A binder at this site has to cover small hydrophobic patches on helices while accommodating the lysine, arginine and glutamate side chains around them and the polar backbone of neighbouring loops. The target was a bacterial four helix bundle protein, and the binder was an antibody Fv.

Target sequence: MPDVVTYRDLDAWSQSMDLVEQCYKVTRSFPADERFGLTSQLRRAACSIPSNVAEGHCRRSTAVYANHVSIALGSHGELETSLDIACRLGMLSKAEKLALDLATASVGRLLSGLHRSLENKIARSIPPRR

Starting Fv: VH: QVQLVQSGAEVKKPGSSVKVSCKASGGSLGLNTFSWVRQAPGQGLEYLGWIILDVGTAKYNEKFKGRVTITADKSTSTAYMELSSLRSEDTAVYYCARDLREPGSPYPLAYWGQGTMVTVSS VL: DVVMTQSPLSLPVTLGQPASISCRSSQSLLTSFGNNNLYWFQQRPGQSPRRLIYKASNRASGVPDRFSGSGSGTDFTLKISRVEAEDVGVYYCMQDLDDLSTFGQGTKLEIK

Co-folded model of the target and the binder:
């Protein structure tokens, strides 16, 4: 089995990169008056996910890595909310919303699994008192 | 400009299957949703289902109860619709269609292929 | 299922006169944010359908301004202010409220 050598080997990174691409595709034709509103907010939240996974993976501290994954999880929630808003405003079709919901749920599961794994590693490495 | 080119007309016997292809060319339209709609001779339009090429998610009209399978090949920008257990009442023109994003709003089924006539006869 | 009902099903019109097509849905197509998920398509003889009106009242790109859509909730209307020879064909309304769209029966517009 291949070892994880770089963050590019992580499913959380690769799937969130795919999600970023899909978010850009759908926001390309959002209303012009959302350029600095929902379009910007949605794209920023999406990009933050793989960016934080990559940055955390490159750090030497497991606690710092876990904190970056926690930030990615927060951005994931912001992205889900932005997608809901876009759909309710008629800026996403129901088919687009369904596809993006499935992709974001998959990324969410991967981020949660990664975060739990890192928290377990931190708990095992805490020195005993005395 | 988006163009949708479908495979040619087919004549099939009852009980067999047919697979119609739809190749897209031209610009990007957000997520690449392919829809399938049919029209029996002298009749209206009936929606079969859709697939999003980019992610492979598909949805089907329950009326066809698993007789319809919609697939896609992302590398060739081609969608396929397969209808099994063909009956004479499945004789129709089968269209593929794609969504468009008008400024600020999706428009479902904005671009249509030329249609594929499927005739089911003994 | 959302049932779409069009009237009339056949519409003979004198060239240059107005035409009006009604579409009624079994459920409201109005979203909580004020959009109506109602679309109109035109199918000329021997051709594939083409887009006309999105979100009940917005003309698609390239559609002549003699076409207009109106209505909200369950009742919708497509109007052609002055019918031209090229307008002959079948007109369909379509809802996109649920995961899968449904169409009206179609209205055949003919020049008498």
């Amino acid at each position: 089995m291949p070892d994880v050598v770089t963050y590019r080997d992580l499913d959380a990174w690769s799937q969130s990169m795919d999600l970023v691409e899909q978010c850009y595709k759908v926001t390309r034709s959002f209303p012009a008056d959302e350029r600095f509103g929902l379009t910007s907010q949605l794209r920023r939240a999406a990009c933050s996910i793989p960016s934080n996974v990559a940055e955390g993976h490159c750090r030497r501290s497991t606690a710092v890595y876990a904190n970056h994954v926690s930030i990615a999880l927060g951005s994931h929630g912001e992205l889900e909310t932005s997608l809901d808003i876009a759909c309710r405003l008629g800026m996403l079709s129901k088919a687009e919303k369904l596809a993006l919901d499935l992709a974001t749920a998959s990324v969410g599961r991967l981020l949660s699994g990664l975060h739990r794994s890192l928290e377990n590693k931190i708990a095992r490495s805490i020195p005993p008192r005395r | 400009q988006v163009q949708l080119v479908q495979s040619g007309a087919e004549v099939k016997k009852p009980g067999s299957s047919v697979k119609v292809s739809c190749k897209a060319s031209g610009g990007s339209l957000g997520l690449n949703t392919f829809s399938w709609v049919r029209q029996a001779p002298g009749q209206g339009l009936e929606y079969l289902g859709w697939i999003i090429l980019d992610v492979g998610t598909a949805k089907y009209n329950e009326k066809f109860k698993g007789r319809v399978t919609i697939t896609a090949d992302k590398s060739t920008s081609t969608a396929y619709m397969e209808l099994s257990s063909l009956r004479s009442e499945d004789t129709a023109v089968y269209y593929c269609a794609r969504d468009l994003r008008e400024p600020g709003s999706p428009y479902p089924l904005a671009y249509w292929g030329q249609g594929t006539m499927v005739t089911v006869s003994s | 299922d959302v049932v779409m009902t069009q009237s009339p099903l056949s519409l003979p019109v004198t060239l240059g006169q107005p035409a009006s097509i009604s579409c009624r849905s079994s459920q409201s197509l109005l979203t909580s944010f004020g959009n109506n998920n109602l679309y109109w398509f035109q199918q000329r003889p021997g051709q594939s359908p083409r887009r006309l009106i999105y979100k009940a009242s917005n003309r698609a790109s390239g559609v002549p301004d003699r076409f207009s859509g109106s209505g909200s909730g369950t009742d919708f209307t497509l109007k052609i202010s002055r019918v031209e020879a090229e307008d002959v064909g079948v007109y369909y309304c379509m809802q996109d409220l649920d995961d899968l769209s449904t169409f009206g029966q179609g209205t055949k517009l003919e020049i008498k």

Every structure and outcome here was computed from a predicted interface, and none was measured. Binder residues carry HC (heavy chain) or LC (light chain), and all others belong to the target. Numbering runs sequentially along each chain and follows no antibody scheme.

## Step 1: LC F33S

Against the starting design, LC F33S was predicted to leave binding about unchanged. The phenylalanine in CDR-L1 had rested on target R88 and L89. Serine hardly reached them, and LC N35 lost its hydrogen bond to the L89 backbone. The ring apparently contributed little overall, and the start remained the running best.

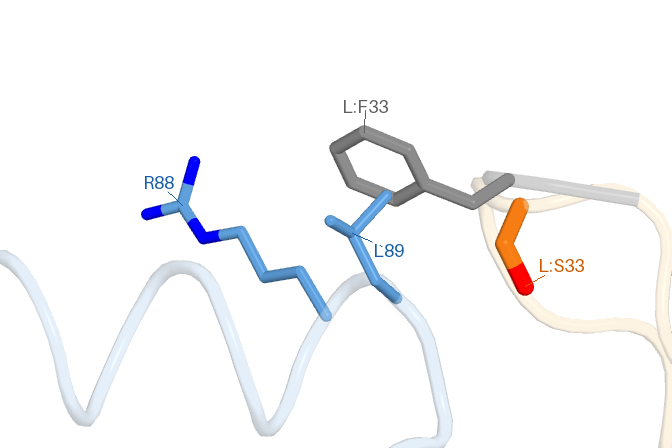
LC F33S beside target R88 and L89, with the old side chain in gray, the new one in orange and target residues in blue. Only one of the repeated predictions is pictured each time, with dashes for its possible hydrogen bonds; some don't hold up in repeat predictions, and the text doesn't count them.

## Step 2: HC D54T

HC D54T destabilized the modelled complex and was dropped. The aspartate in CDR-H2 had formed a salt bridge with target K25, which neutral threonine cannot replace. That was the likely cost, although the variant could not be placed reliably.

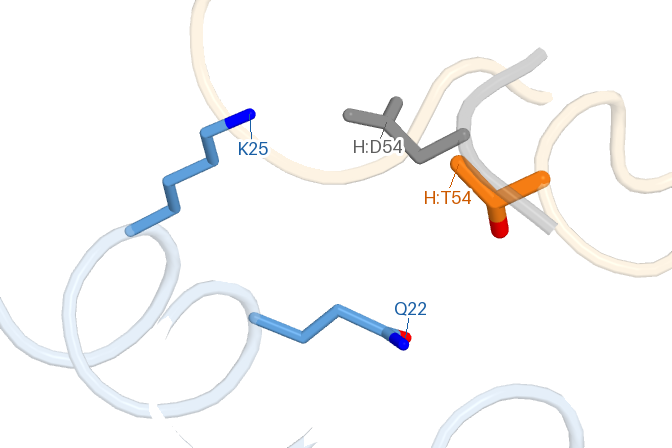
HC D54T with target Q22 and K25.

## Step 3: LC F33N

My read on the prediction for LC F33N: probably a gain in affinity. Asparagine still lay against L89, but traded packing on R88 for a hydrogen bond to its backbone. An amide reaches farther than a serine hydroxyl, which may explain the difference between them.

Elsewhere, the HC L31 backbone gained a hydrogen bond to E96, HC L29 met S29 and HC T57 met A99, while the LC N35 hydrogen bond and some packing on Q22 and M91 disappeared. This variant became the running best.

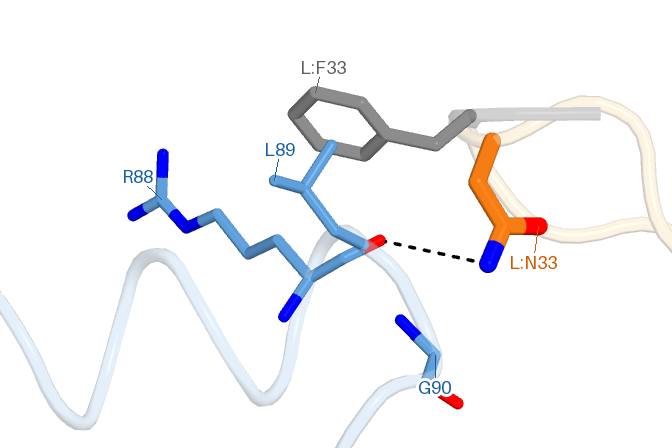
LC F33N with target R88, L89 and G90.

## Step 4: HC V55R

Against the running best, HC V55R was predicted to make a far poorer binder. Valine in CDR-H2 had sat against Q22, whereas the arginine variant had no dependable binding geometry. A long, charged side chain probably fitted badly so close to the helices.

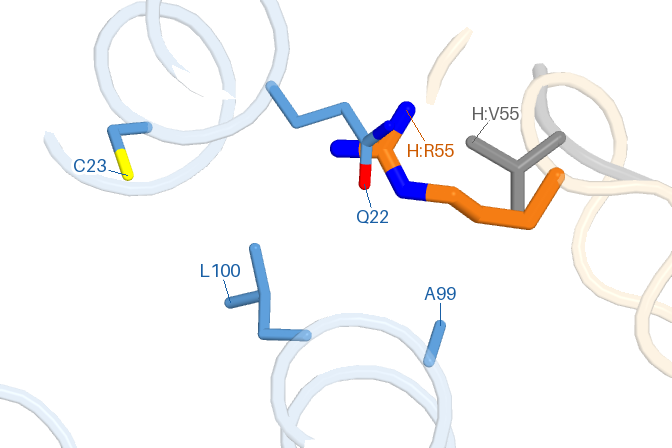
HC V55R laid onto the earlier design's pose, with target Q22, C23, A99 and L100.

## Step 5: HC L31K

HC L31K strongly destabilized the computed complex. Leucine in CDR-H1 had contacted K25, V26 and E96, with its backbone also bonding to E96. The lysine variant's placement was uncertain, but I suspect a charge was unwelcome beside hydrophobic V26 and positive K25, even with E96 nearby.

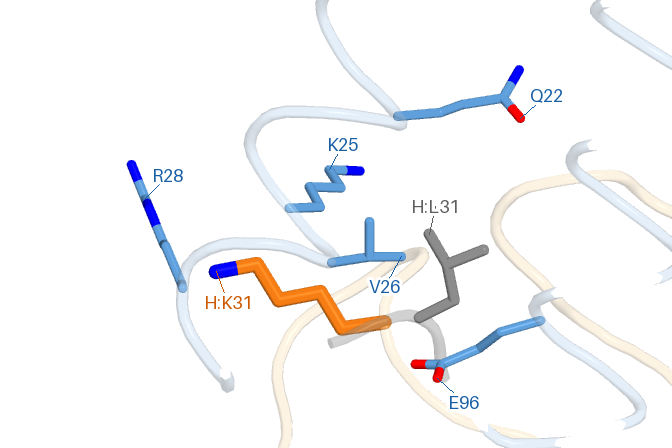
HC L31K superimposed on the earlier design's pose, with target Q22, K25, V26, R28 and E96.

## Step 6: HC L31F

For HC L31F, the prediction pointed to a large gain in affinity. Phenylalanine retained the packing on K25, V26 and E96 and extended it to Q22 and L100, though the backbone hydrogen bond went. A broad, uncharged ring plausibly filled this patch between helices better than leucine, without the cost of burying a charge.

HC S105 also gained a hydrogen bond to the G90 backbone, HC I52 reached E96 and HC D54 settled against K25, while HC L29 left S29. The substitution joined LC F33N in the running best.

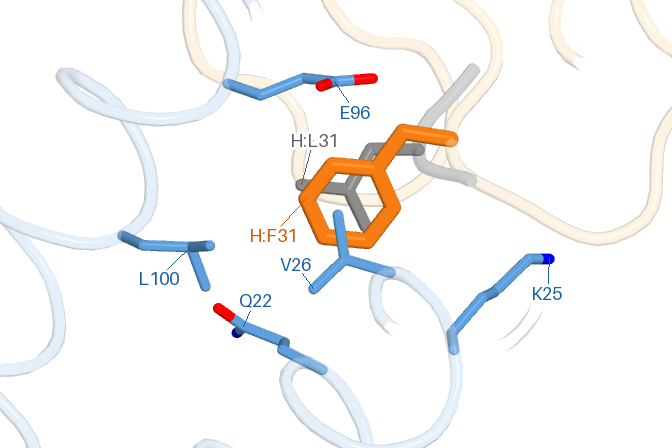
HC L31F with target Q22, K25, V26, E96 and L100.

## Step 7: HC I52W

HC I52W was predicted to leave the Fv a much weaker binder. Isoleucine in CDR-H2 had fitted against A95 and E96, and no trustworthy arrangement emerged with tryptophan. The indole was probably too bulky for that space.

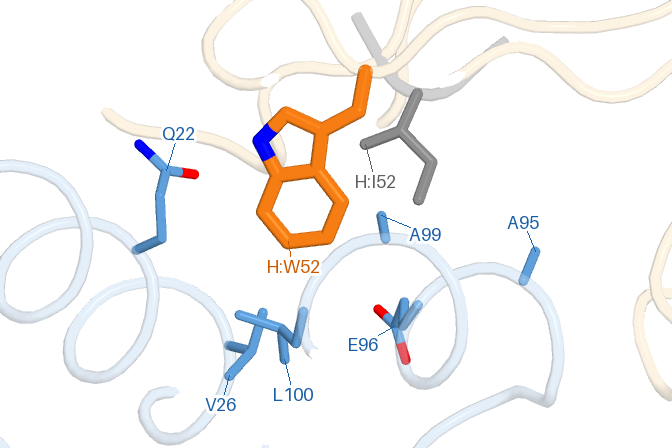
HC I52W with target residues including A95, E96, A99 and L100.

## Step 8: HC W50M

The computed outcome of HC W50M was a far less stable complex. Tryptophan in CDR-H2 had covered A95 and L98, but methionine reached only A95. Hydrogen bonds from HC G104 and HC S105 to the target backbone also vanished. New packing on A99 and S29 apparently could not compensate.

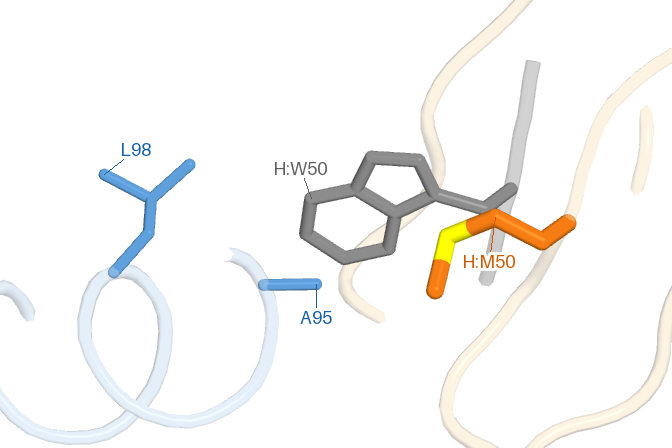
HC W50M with target A95 and L98.

## Step 9: HC W50I

My read on HC W50I: probably a large loss in predicted affinity. Isoleucine only grazed A95 and gave up L98, while HC F31 slipped off V26. HC T57 and HC K59 picked up L98 without rescuing the design. Together with the methionine result, this suggested that the position needed the breadth of the indole as well as its hydrophobicity.

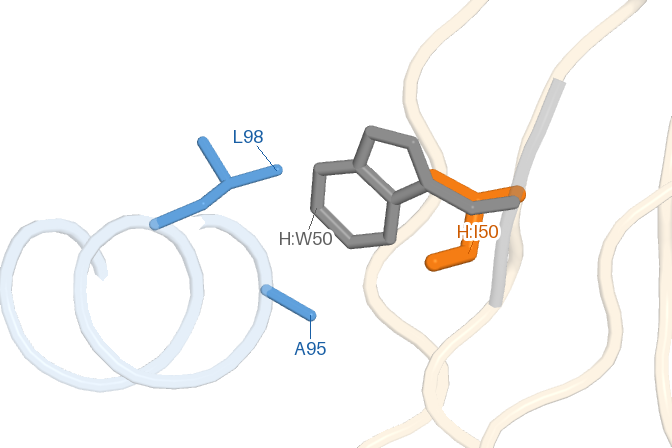
HC W50I with target A95 and L98.

## Step 10: HC P106Y

Against the running best, HC P106Y was predicted to make no real difference, and it was not kept. Proline in CDR-H3 had touched L92 and S93, and tyrosine retained only S93. HC R101 lost hydrogen bonds to S29 and the M91 backbone, and HC S105 lost its bond to G90. HC L29 regained S29, but the contacts did not clearly explain why the losses cost so little.

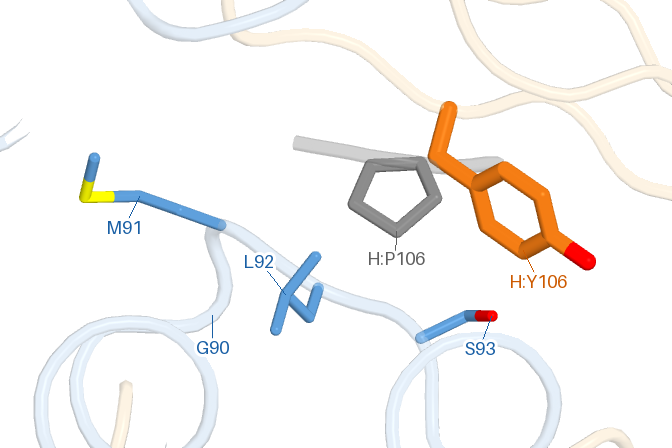
HC P106Y with target G90, M91, L92 and S93.

## Step 11: HC G104N

HC G104N destabilized the predicted complex. This CDR-H3 glycine had made a backbone-to-backbone hydrogen bond with S29. Asparagine lost it and merely brushed P31, G90 and M91, and the neighbouring HC S105 bond went too. Glycine probably allowed a loop shape or close approach that a side chain disturbed.

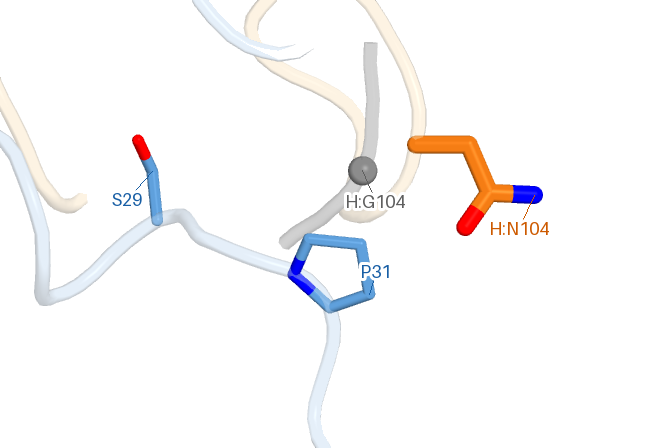
HC G104N with target S29 and P31.

## Step 12: HC L29W

HC L29W came out as a probable loss in computed affinity. Leucine in CDR-H1 had leaned on R28, which tryptophan scarcely touched despite its size. HC K74 also ended up near the like-charged K25, and HC S105 lost its bond to G90, suggesting that the bulk shifted the wider interface.

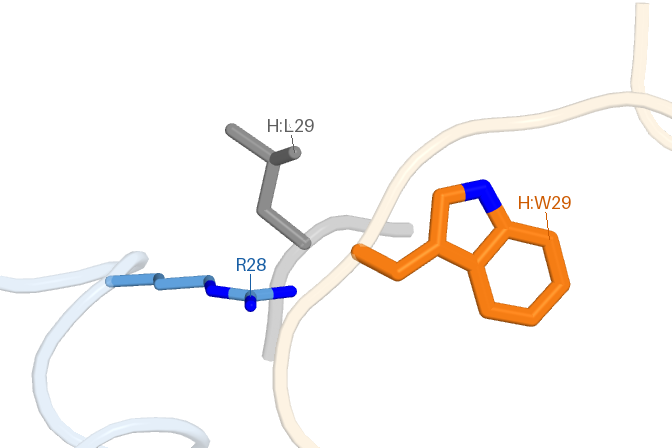
HC L29W with target R28.

## Step 13: HC L29P

Against the running best, HC L29P was predicted to give a far poorer binder. Proline preserved the R28 contact, but HC F31 lost K25, HC I52 lost A95 and HC S105 lost G90, while HC K74 again approached K25. Proline's constrained backbone may have distorted CDR-H1 and changed how the Fv sat.

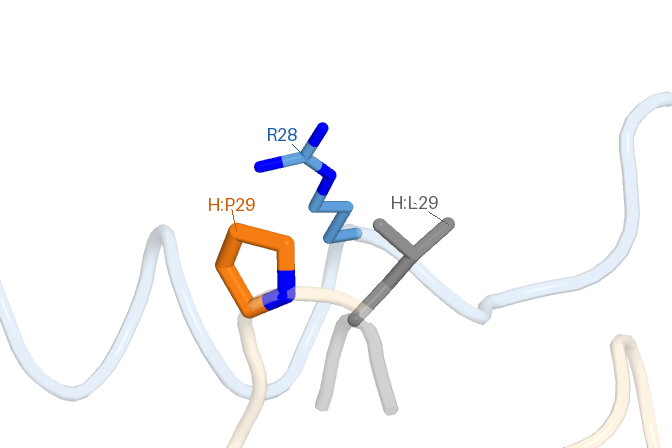
HC L29P with target R28.

## Step 14: HC P106H

HC P106H stabilized the modelled complex and was carried forward. Where proline had packed against L92 and S93, histidine only skimmed S93. HC L29 gained S29 and HC V55 gained A99, while HC R101 lost its hydrogen bonds to S29 and M91, and HC D54 lost its packing on K25 but kept the salt bridge. Tyrosine had caused several of the same shifts without a benefit, so the contacts left this gain largely unexplained.

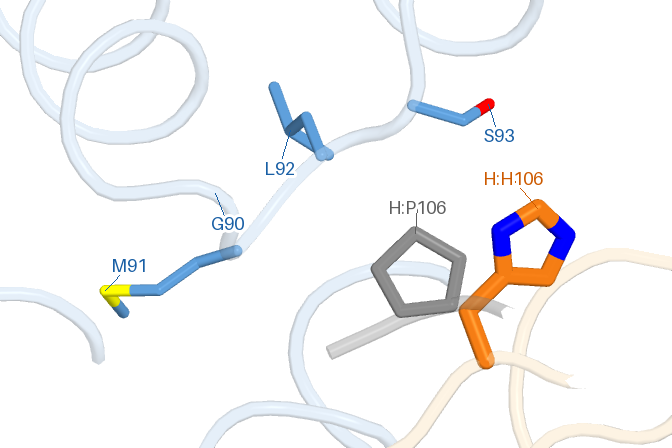
HC P106H with target G90, M91, L92 and S93.

## Step 15: HC F31R

My read on the model of HC F31R: probably a large drop in affinity. The ring had spanned Q22, K25, V26, E96 and L100, and the arginine variant could not be positioned with any certainty. As with lysine, a positive charge seemed ill suited to this partly hydrophobic patch.

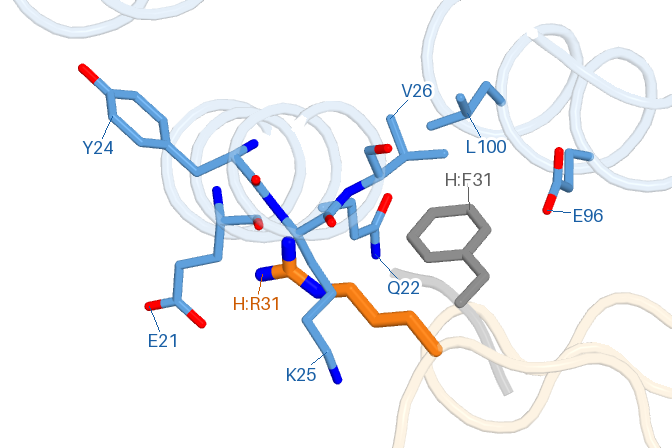
HC F31R laid onto the earlier design's pose, with target residues including Q22, K25, V26, E96 and L100.

## Step 16: HC I52L

HC I52L was predicted to leave the Fv far weaker than the running best. Leucine held A95 but lost E96, HC F31 came away from V26 and L100, and HC V55 left A99. Gains included a salt bridge from LC D96 to K94, but they fell short. Since leucine and isoleucine are the same size, the position of the branch probably mattered, perhaps by supporting neighbouring packing.

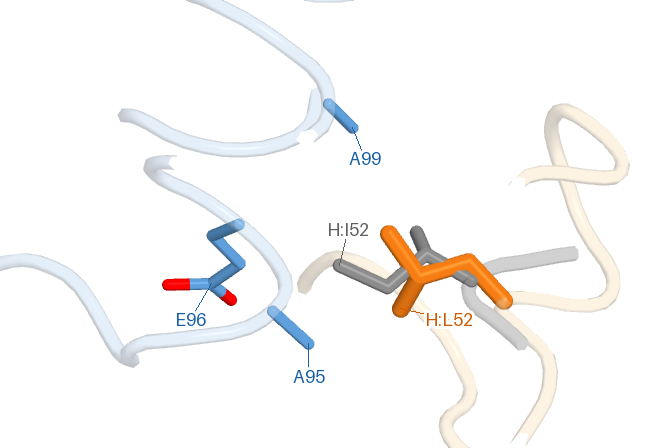
HC I52L with target A95, E96 and A99.

## Step 17: HC G30R

HC G30R greatly destabilized the predicted complex. Glycine in CDR-H1 had lain just within reach of K25, V26, R28 and S29, and the variant found no reliable placement. Crowding, repulsion from K25 and R28, or lost backbone freedom could each have contributed.

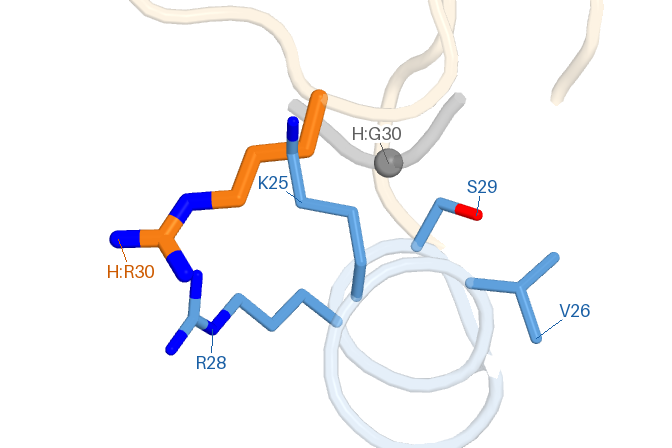
HC G30R superimposed on the earlier design's pose, with target K25, V26, R28 and S29.

## What the predictions favored

The best design overall carried LC F33N, HC L31F and HC P106H. It had a confidently modelled interface and was predicted to bind far better than the start.

Final Fv: VH: QVQLVQSGAEVKKPGSSVKVSCKASGGSLGFNTFSWVRQAPGQGLEYLGWIILDVGTAKYNEKFKGRVTITADKSTSTAYMELSSLRSEDTAVYYCARDLREPGSHYPLAYWGQGTMVTVSS VL: DVVMTQSPLSLPVTLGQPASISCRSSQSLLTSNGNNNLYWFQQRPGQSPRRLIYKASNRASGVPDRFSGSGSGTDFTLKISRVEAEDVGVYYCMQDLDDLSTFGQGTKLEIK

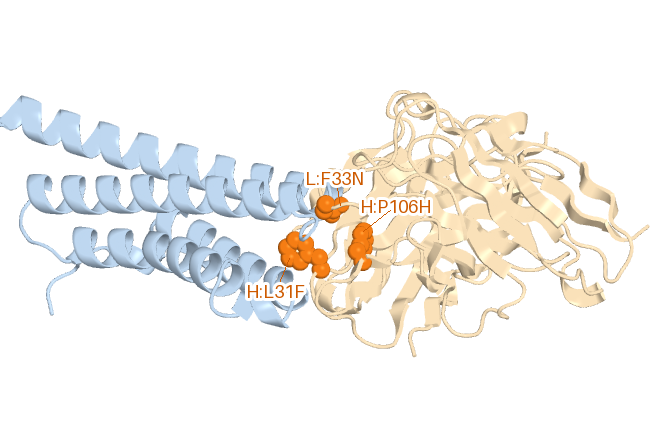
The whole final complex, with the target in pale blue, the binder in pale orange and the side chains that differ from the start as orange spheres.

The predictions favored an interface carried by closely fitted heavy-chain hydrophobics: phenylalanine at HC 31 over V26 and L100, tryptophan at HC 50 across A95 and L98, beta-branched isoleucine at HC 52 against A95 and E96, compact valine at HC 55 by Q22 and A99, and leucine at HC 29 on R28. Around them, HC D54 paired with K25 and HC R101 with E96, although the latter pairing was never tested by substitution.

Glycine was preferred at HC 30 and HC 104, where the loops passed close to the target. Asparagine at LC 33 and histidine at HC 106 each helped, though neither made a substantial contact in the final model, where the light chain contributed through LC D99 on K94.

The predictions argued against positive side chains at HC 30, 31 and 55, removing the charge at HC 54, shrinking HC 50, enlarging or rebranching HC 52, and putting tryptophan or proline at HC 29.